User: The target is an antitoxin Xre/MbcA/ParS-like toxin-binding domain-containing protein from Methylotenera sp.

Target sequence: MPTEFESTIQFKQLRTLAVETFGSESKADQWLNTFHISLSGTPLSVAETSTGMIEVKKILNAIGYGGVA

Starting 91-residue minibinder: SKFFNNQVFKDKNGNSVPVSARVEYDDSDTVEEITDRLIDELSDYLSDESLDELRGRLEEILKKRLDRKAKYVLIFLDSDGDIYPAFLPEN

The two are predicted to dock like this:
Amino acid sequence: MPTEFESTIQFKQLRTLAVETFGSESKADQWLNTFHISLSGTPLSVAETSTGMIEVKKILNAIGYGGVA
Amino acid sequence: SKFFNNQVFKDKNGNSVPVSARVEYDDSDTVEEITDRLIDELSDYLSDESLDELRGRLEEILKKRLDRKAKYVLIFLDSDGDIYPAFLPEN
Repeated sequence: MPTEFESTIQFKQLRTLAVETFGSESKADQWLNTFHISLSGTPLSVAETSTGMIEVKKILNAIGYGGVA
Repeated sequence: SKFFNNQVFKDKNGNSVPVSARVEYDDSDTVEEITDRLIDELSDYLSDESLDELRGRLEEILKKRLDRKAKYVLIFLDSDGDIYPAFLPEN
């Protein structure tokens, strides 16, 4: 079952950004659910706090700036 | 066309799984040194064959895209074998 956070507008906006960054829903969902040492957690779990959301978006923007190799 | 074989990277069980790595560096580090550290970070997760293939791809990426003003590189490797670098100025 999806968490309550996954129903929020905040998460849906983050997921939209991730889909734009990675180019597909599948790749965005993988990233959101992969453990990242810099976050000490998955982006999905970290983004539940406003401070965590800022950090998750910072990483996404850095990925988008560099593009896919 | 779009029918090139994808190089998927496999874990030690043979599964194509996403993985992430993080390496600190400074302006004195060479592309090869940074790549070695990334491979070391991933060596517990990926098969030896995948690590060998990944090394070449990471060196190519870093030669083209390494941000010498950044302090960290984050690598996300997805299950299709696509590699997403991110360069960050601080932790």

How does the binder sit?

Reply: Its strands face the target. Binder F76 nestles among target F22, Q30, W31 and T34, while binder L74, Y84, A86 and L88 cover the target helix spanning K58 to I63. Binder D78, D80 and D82 form salt bridges with target K27. Every structure and effect here comes from prediction, not measurement.

User: Would you expect L74->F with A86->M to loosen the binder's hold?

Reply: Yes, the predicted hold loosens greatly. Originally, L74 meets target I59, and A86 meets target A62 and I63. The variant cannot be placed reliably, perhaps because the extra bulk crowds that helix. The starting design remains the incumbent, the best so far, on which the next round builds.

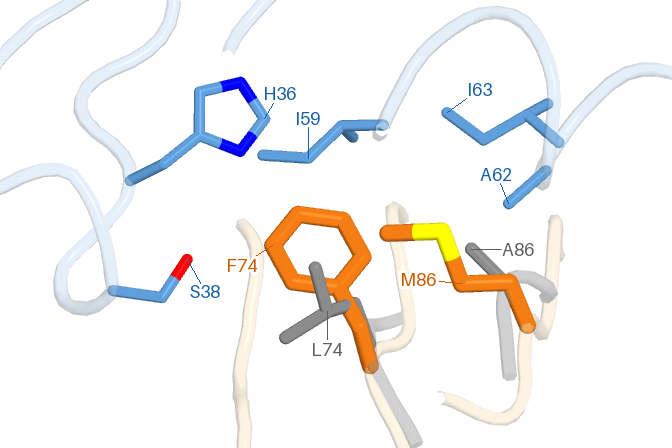
Binder L74->F and A86->M, old side chains gray and new orange, with target H36, S38, I59, A62 and I63 in blue. Each close-up shows one of several predicted models, with close polar atoms joined by dashes; the description keeps to bonds found in a majority of the models.

User: How would F87->A change the interaction?

Reply: It is predicted to weaken it. Either residue only grazes target A62, so the contacts leave this unexplained.

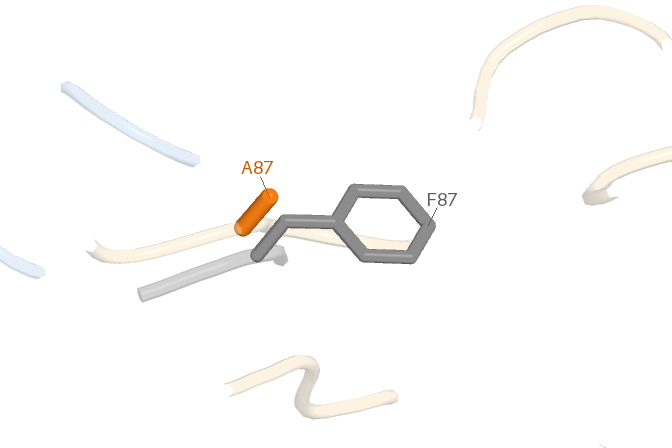
Binder F87->A, with no target residue close enough to draw.

User: With L88->S, does the binder become less sticky?

Reply: Yes, far less sticky in the model. L88 rests against target K58 and A62, whereas serine finds no lasting partner. Losing that nonpolar cover probably outweighs binder P18's new contacts with target Q30 and T34.

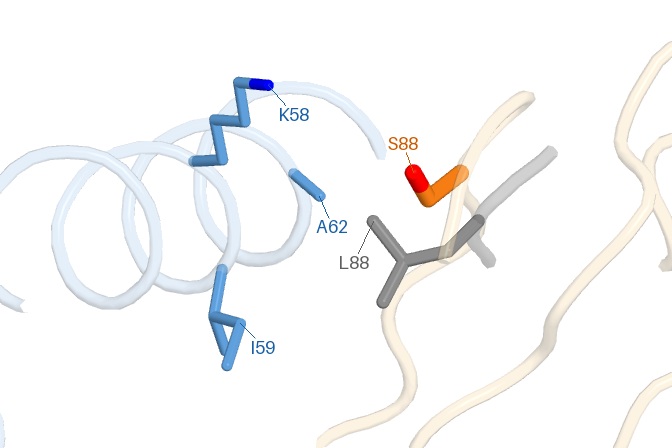
Binder L88->S beside target K58, I59 and A62.

User: Does R22->S strengthen or weaken the complex?

Reply: It strengthens the modelled complex and is carried forward. Arginine presses against target S38, while serine just brushes target I37 and S38, and binder L74 gains contact with target H36. A smaller side chain may let the surfaces settle together.

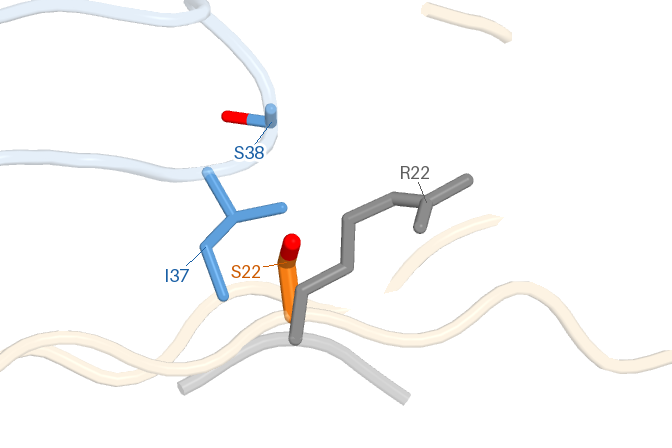
Binder R22->S beside target I37 and S38.

User: Would S20->G, F76->L and I83->Q loosen the hold?

Reply: Yes, the computed hold loosens sharply. In the incumbent, S20 touches target H36, F76 fills the patch around target F22 and W31, and I83 shares a backbone hydrogen bond with target A69. No dependable arrangement emerges afterward. Losing the aromatic ring could matter, but no mutation is isolated.

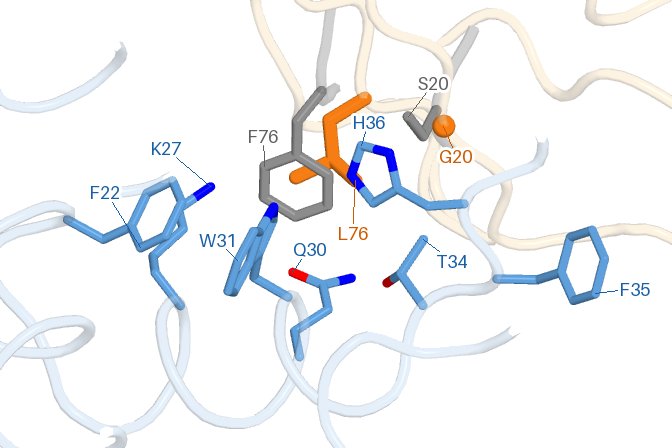
Binder F76->L and S20->G with target F22, Q30, W31, T34 and H36.

User: How would N6->G with S22->M affect binding?

Reply: They would weaken predicted binding. Position 6 has no stable target contact either way. Methionine leans on target S38, which serine only brushed, and binder K2 ends up near the like-charged target K27. Renewed bulk at 22 may shift the fit.

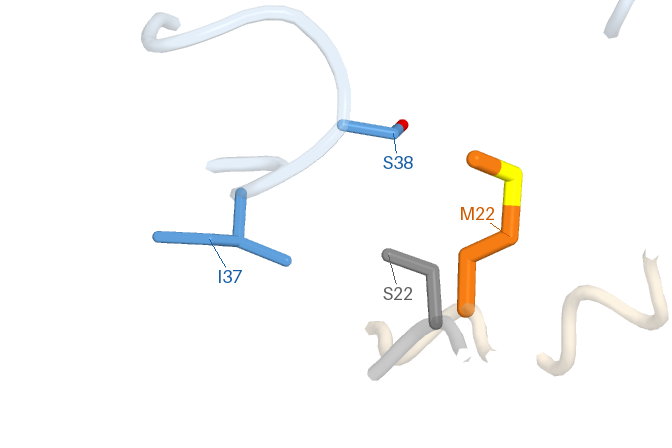
Binder S22->M beside target I37 and S38.

User: Is the binder less sticky with S20->V and R57->G?

Reply: Yes, it is predicted to be much less sticky. Beforehand, S20 lies against target H36 and R57 skims target A69; afterward, the binder's placement is uncertain. Branched valine might crowd the target loop, or glycine might destabilize the binder's second helix.

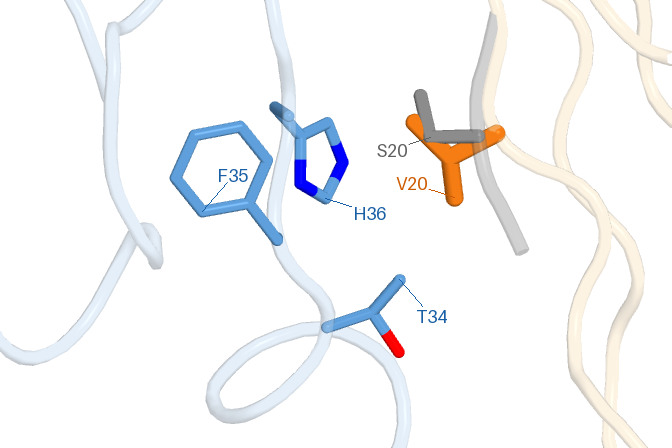
Binder S20->V, laid onto the earlier design's pose, with target T34, F35 and H36.

User: Do P18->S and Y84->R strengthen or weaken the complex?

Reply: They weaken it greatly in the prediction. Y84 touches target F22, I63 and V68, but arginine keeps only F22. At 18, serine replaces proline's contact with target Q30 with hydrogen bonds to target Q30 and T34. These apparently cannot offset putting a charge on a nonpolar patch.

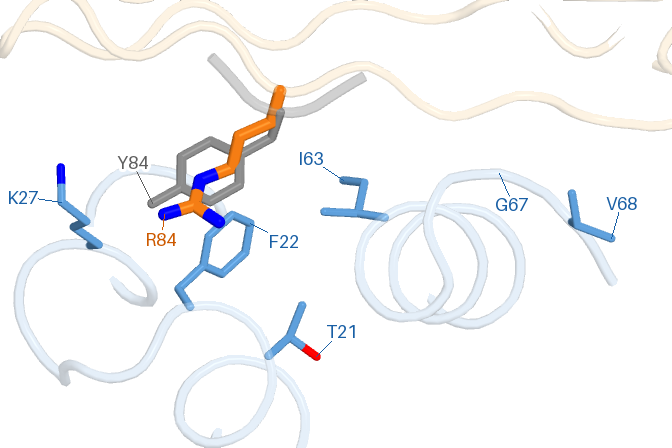
Binder Y84->R with target F22, K27, I63 and V68.

User: Would you expect K64->E with L74->D to loosen the hold?

Reply: No, the predicted hold tightens, and both join the incumbent. Position 74 trades contact with target H36 and I59 for a hydrogen bond to target S38, while 64 has no steady partner either way. Binder contacts with target V68 and A69 disappear. The new bond plausibly helps, though the pair cannot be separated.

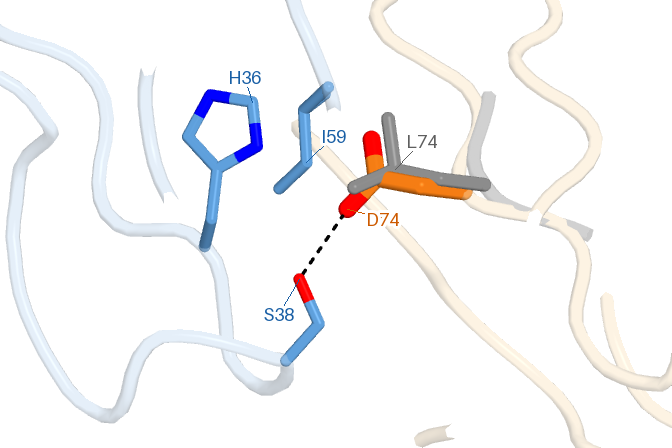
Binder L74->D with target H36, S38 and I59.

User: How would V19->I, K71->R and L77->I change the interaction?

Reply: They would strengthen it in the model, and all are kept. Position 19 still grazes target T34, and 71 and 77 still lack lasting target contacts. Binder E41 now meets target I37, so these conservative mutations may act indirectly.

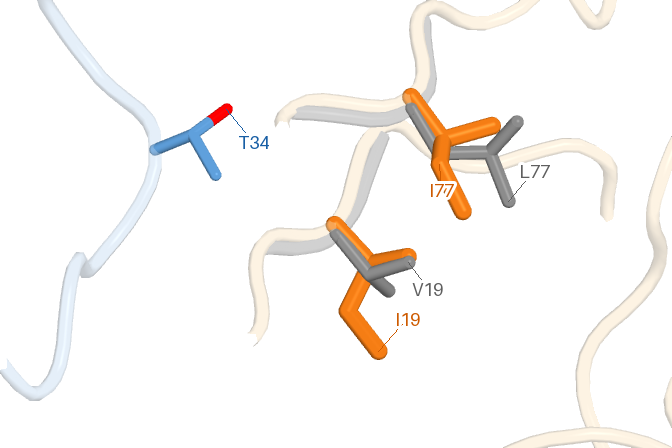
Binder V19->I and L77->I with target T34.

User: With P18->F, A70->E and Y84->L, does stickiness drop?

Reply: Yes, predicted stickiness drops steeply. In the incumbent, P18 meets target Q30, Y84 meets target F22 and I63, and A70 has no regular partner. The variant has no trustworthy placement. Both rounds replacing Y84 fare badly, suggesting its ring matters, though other mutations accompany each.

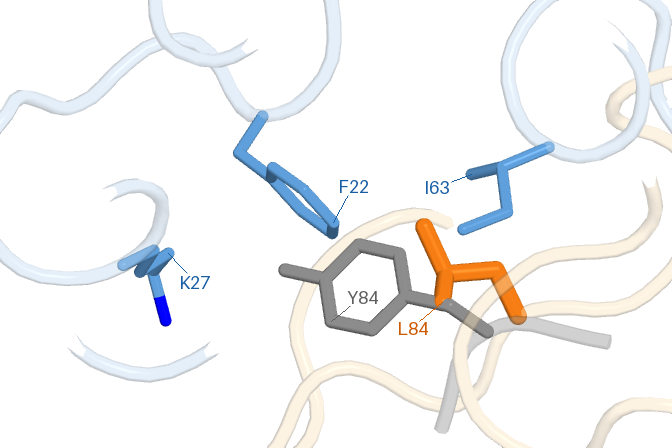
Binder Y84->L, laid onto the earlier design's pose, with target F22, K27 and I63.

User: Does S20->T with R65->L strengthen or weaken the complex?

Reply: The pair weakens the computed complex. Threonine keeps serine's contact with target H36 and adds a hydrogen bond to the backbone of target F35. Position 65 skims target G66 either way. These contacts don't explain the decline.

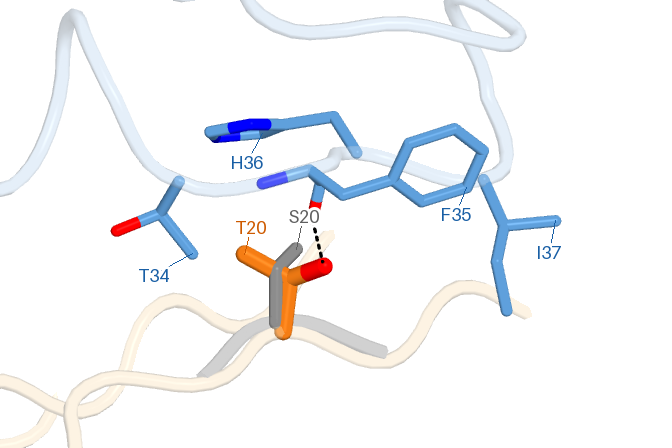
Binder S20->T with target T34, F35, H36 and I37.

User: Would D78->N and S79->Y loosen the hold?

Reply: Yes, the modelled hold becomes far looser. Neutral asparagine gives up the salt bridge to target K27, and binder D80 loses its bridge too. Tyrosine keeps the backbone hydrogen bond to target Q30 but replaces serine's side-chain bond with packing. Disrupting this polar network is the likely cost.

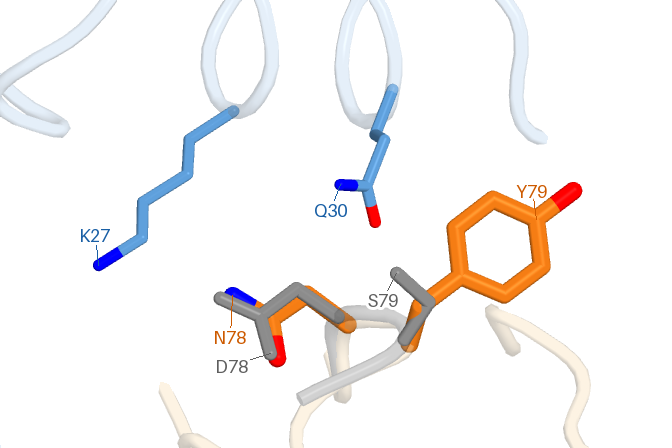
Binder D78->N and S79->Y with target K27 and Q30.

User: What would S22->L, E41->Q and D74->N do to the interaction?

Reply: They are expected to weaken it. Positions 22 and 41 still touch target S38 and I37 respectively, but N74 lacks aspartate's hydrogen bond to target S38, and binder L88 leaves target A62. A charged carboxylate may be the better acceptor here.

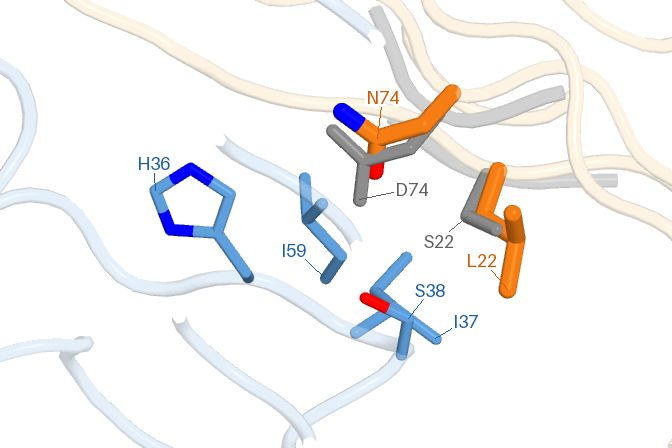
Binder D74->N and S22->L with target H36, I37, S38 and I59.

User: With N6->G alone, is the binder less sticky?

Reply: No, it is predicted to be about equally sticky, and the incumbent stays. Neither residue at this loop position engages the target steadily. That points to S22->M in the earlier pairing, although the background has since changed.

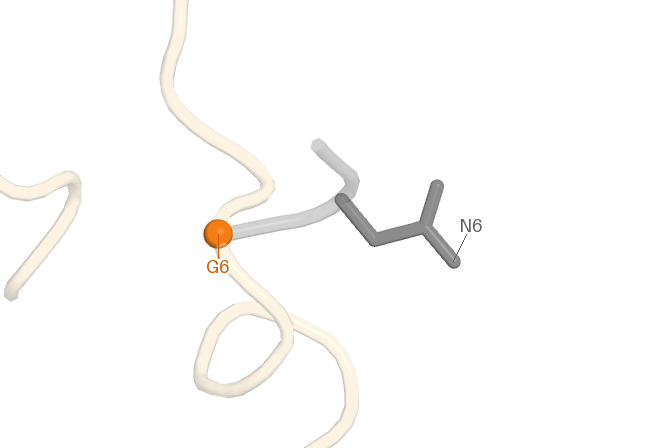
Binder N6->G, with the old binder laid onto the new pose and no target residue near enough to draw.

User: Do R65->T, D67->I and A86->I strengthen or weaken the complex?

Reply: They weaken the predicted complex. Position 65 loses its faint touch on target G66, I67 reaches target V68, and I86 extends from target A62 to I59, I63 and G67. However, binder L88 loses target A62, so bulk at 86 may displace a useful neighbor.

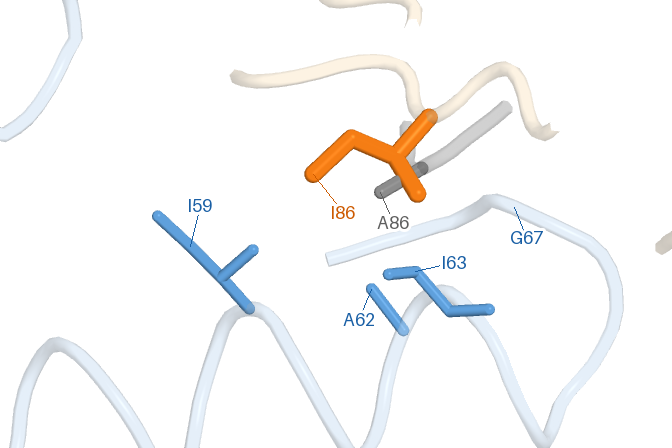
Binder A86->I with target I59, A62, I63 and G67.

User: Would you expect P18->R, E41->Y and D67->Y to loosen the hold?

Reply: Yes, it loosens in the model. Position 18 still meets target Q30, and 67 has no stable partner either way. Y41 only grazes target I37, where glutamate rested, which may contribute.

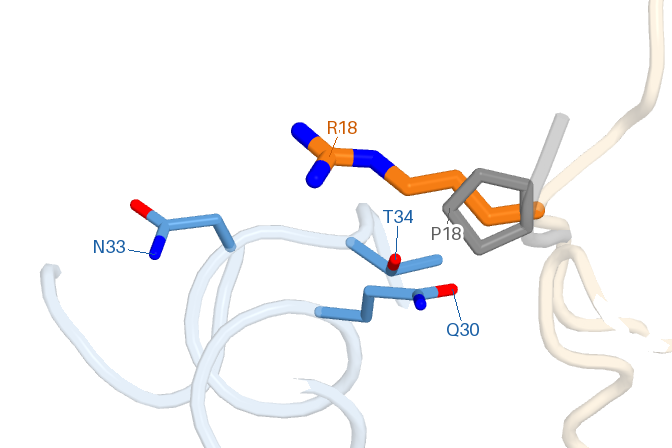
Binder P18->R with target Q30, N33 and T34.

User: How would S22->L, D74->L and S79->D change binding?

Reply: Predicted binding would be much weaker. Position 22 still touches target S38, and 79 keeps its hydrogen bonds to target Q30. Leucine at 74 returns to target I59, abandoning the bond to target S38. That loss may matter, as may binder E41 and L88 leaving target I37 and A62 respectively.

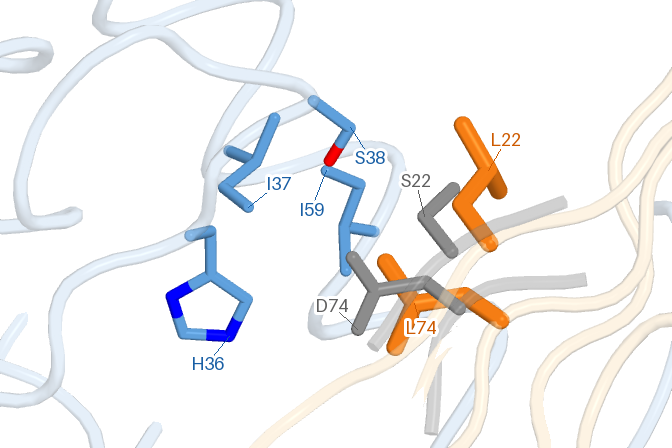
Binder D74->L and S22->L with target H36, I37, S38 and I59.

User: Do E41->K, D74->R and S79->D make the binder less sticky?

Reply: Yes, computed stickiness falls sharply. Position 41 now only brushes target I37 and S38, and R74 exchanges the bond to target S38 for contact with target I59. D79 retains the bonds to target Q30. The charge reversals may be responsible, but S79->D also appears in the previous round and cannot be cleared.

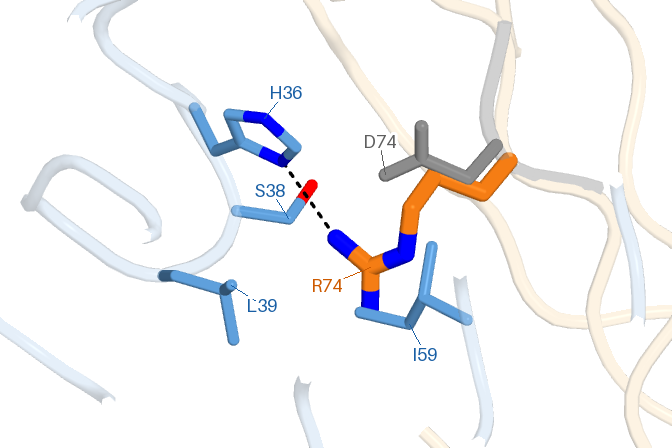
Binder D74->R with target H36, S38, L39 and I59.

User: Which design is best overall, and what does this target want?

Reply: The best carries V19->I, R22->S, K64->E, K71->R, L74->D and L77->I. It is predicted to bind far better than the start, with a confidently modelled interface.

Final sequence: SKFFNNQVFKDKNGNSVPISASVEYDDSDTVEEITDRLIDELSDYLSDESLDELRGRLEEILKERLDRKARYVDIFIDSDGDIYPAFLPEN

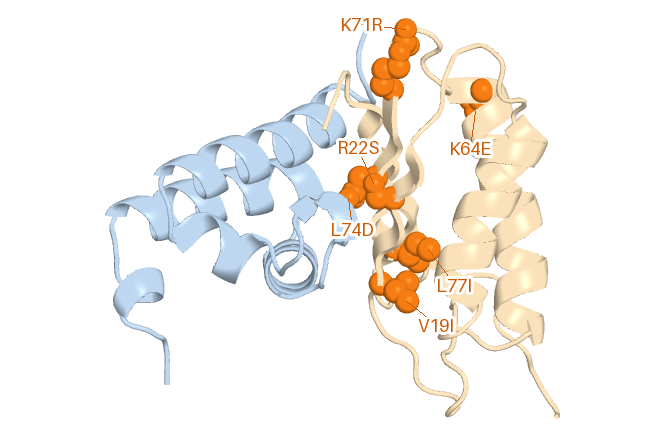
The final complex, target pale blue and binder pale orange, with side chains that differ from the start as orange spheres.

The predictions favor a nonpolar center: aromatic binder F76 and Y84 over target F22, W31 and I63, small A86 against target A62, and L88 along target K58, I59 and A62. L88 has the clearest support, since it is mutated alone.

Around that center, they favor acidic binder D78, D80 and D82 at target K27, S79 bonding to target Q30, D74 bonding to target S38, and E41 beside target I37. Small serines at binder 20 and 22 suit target H36 and S38.

They disfavor bulk at binder 22 or 86, trimming F87 or L88, and replacing the interface aromatics or acids, though much of this rests on combined mutations. Extra contacts alone do not ensure better predicted binding.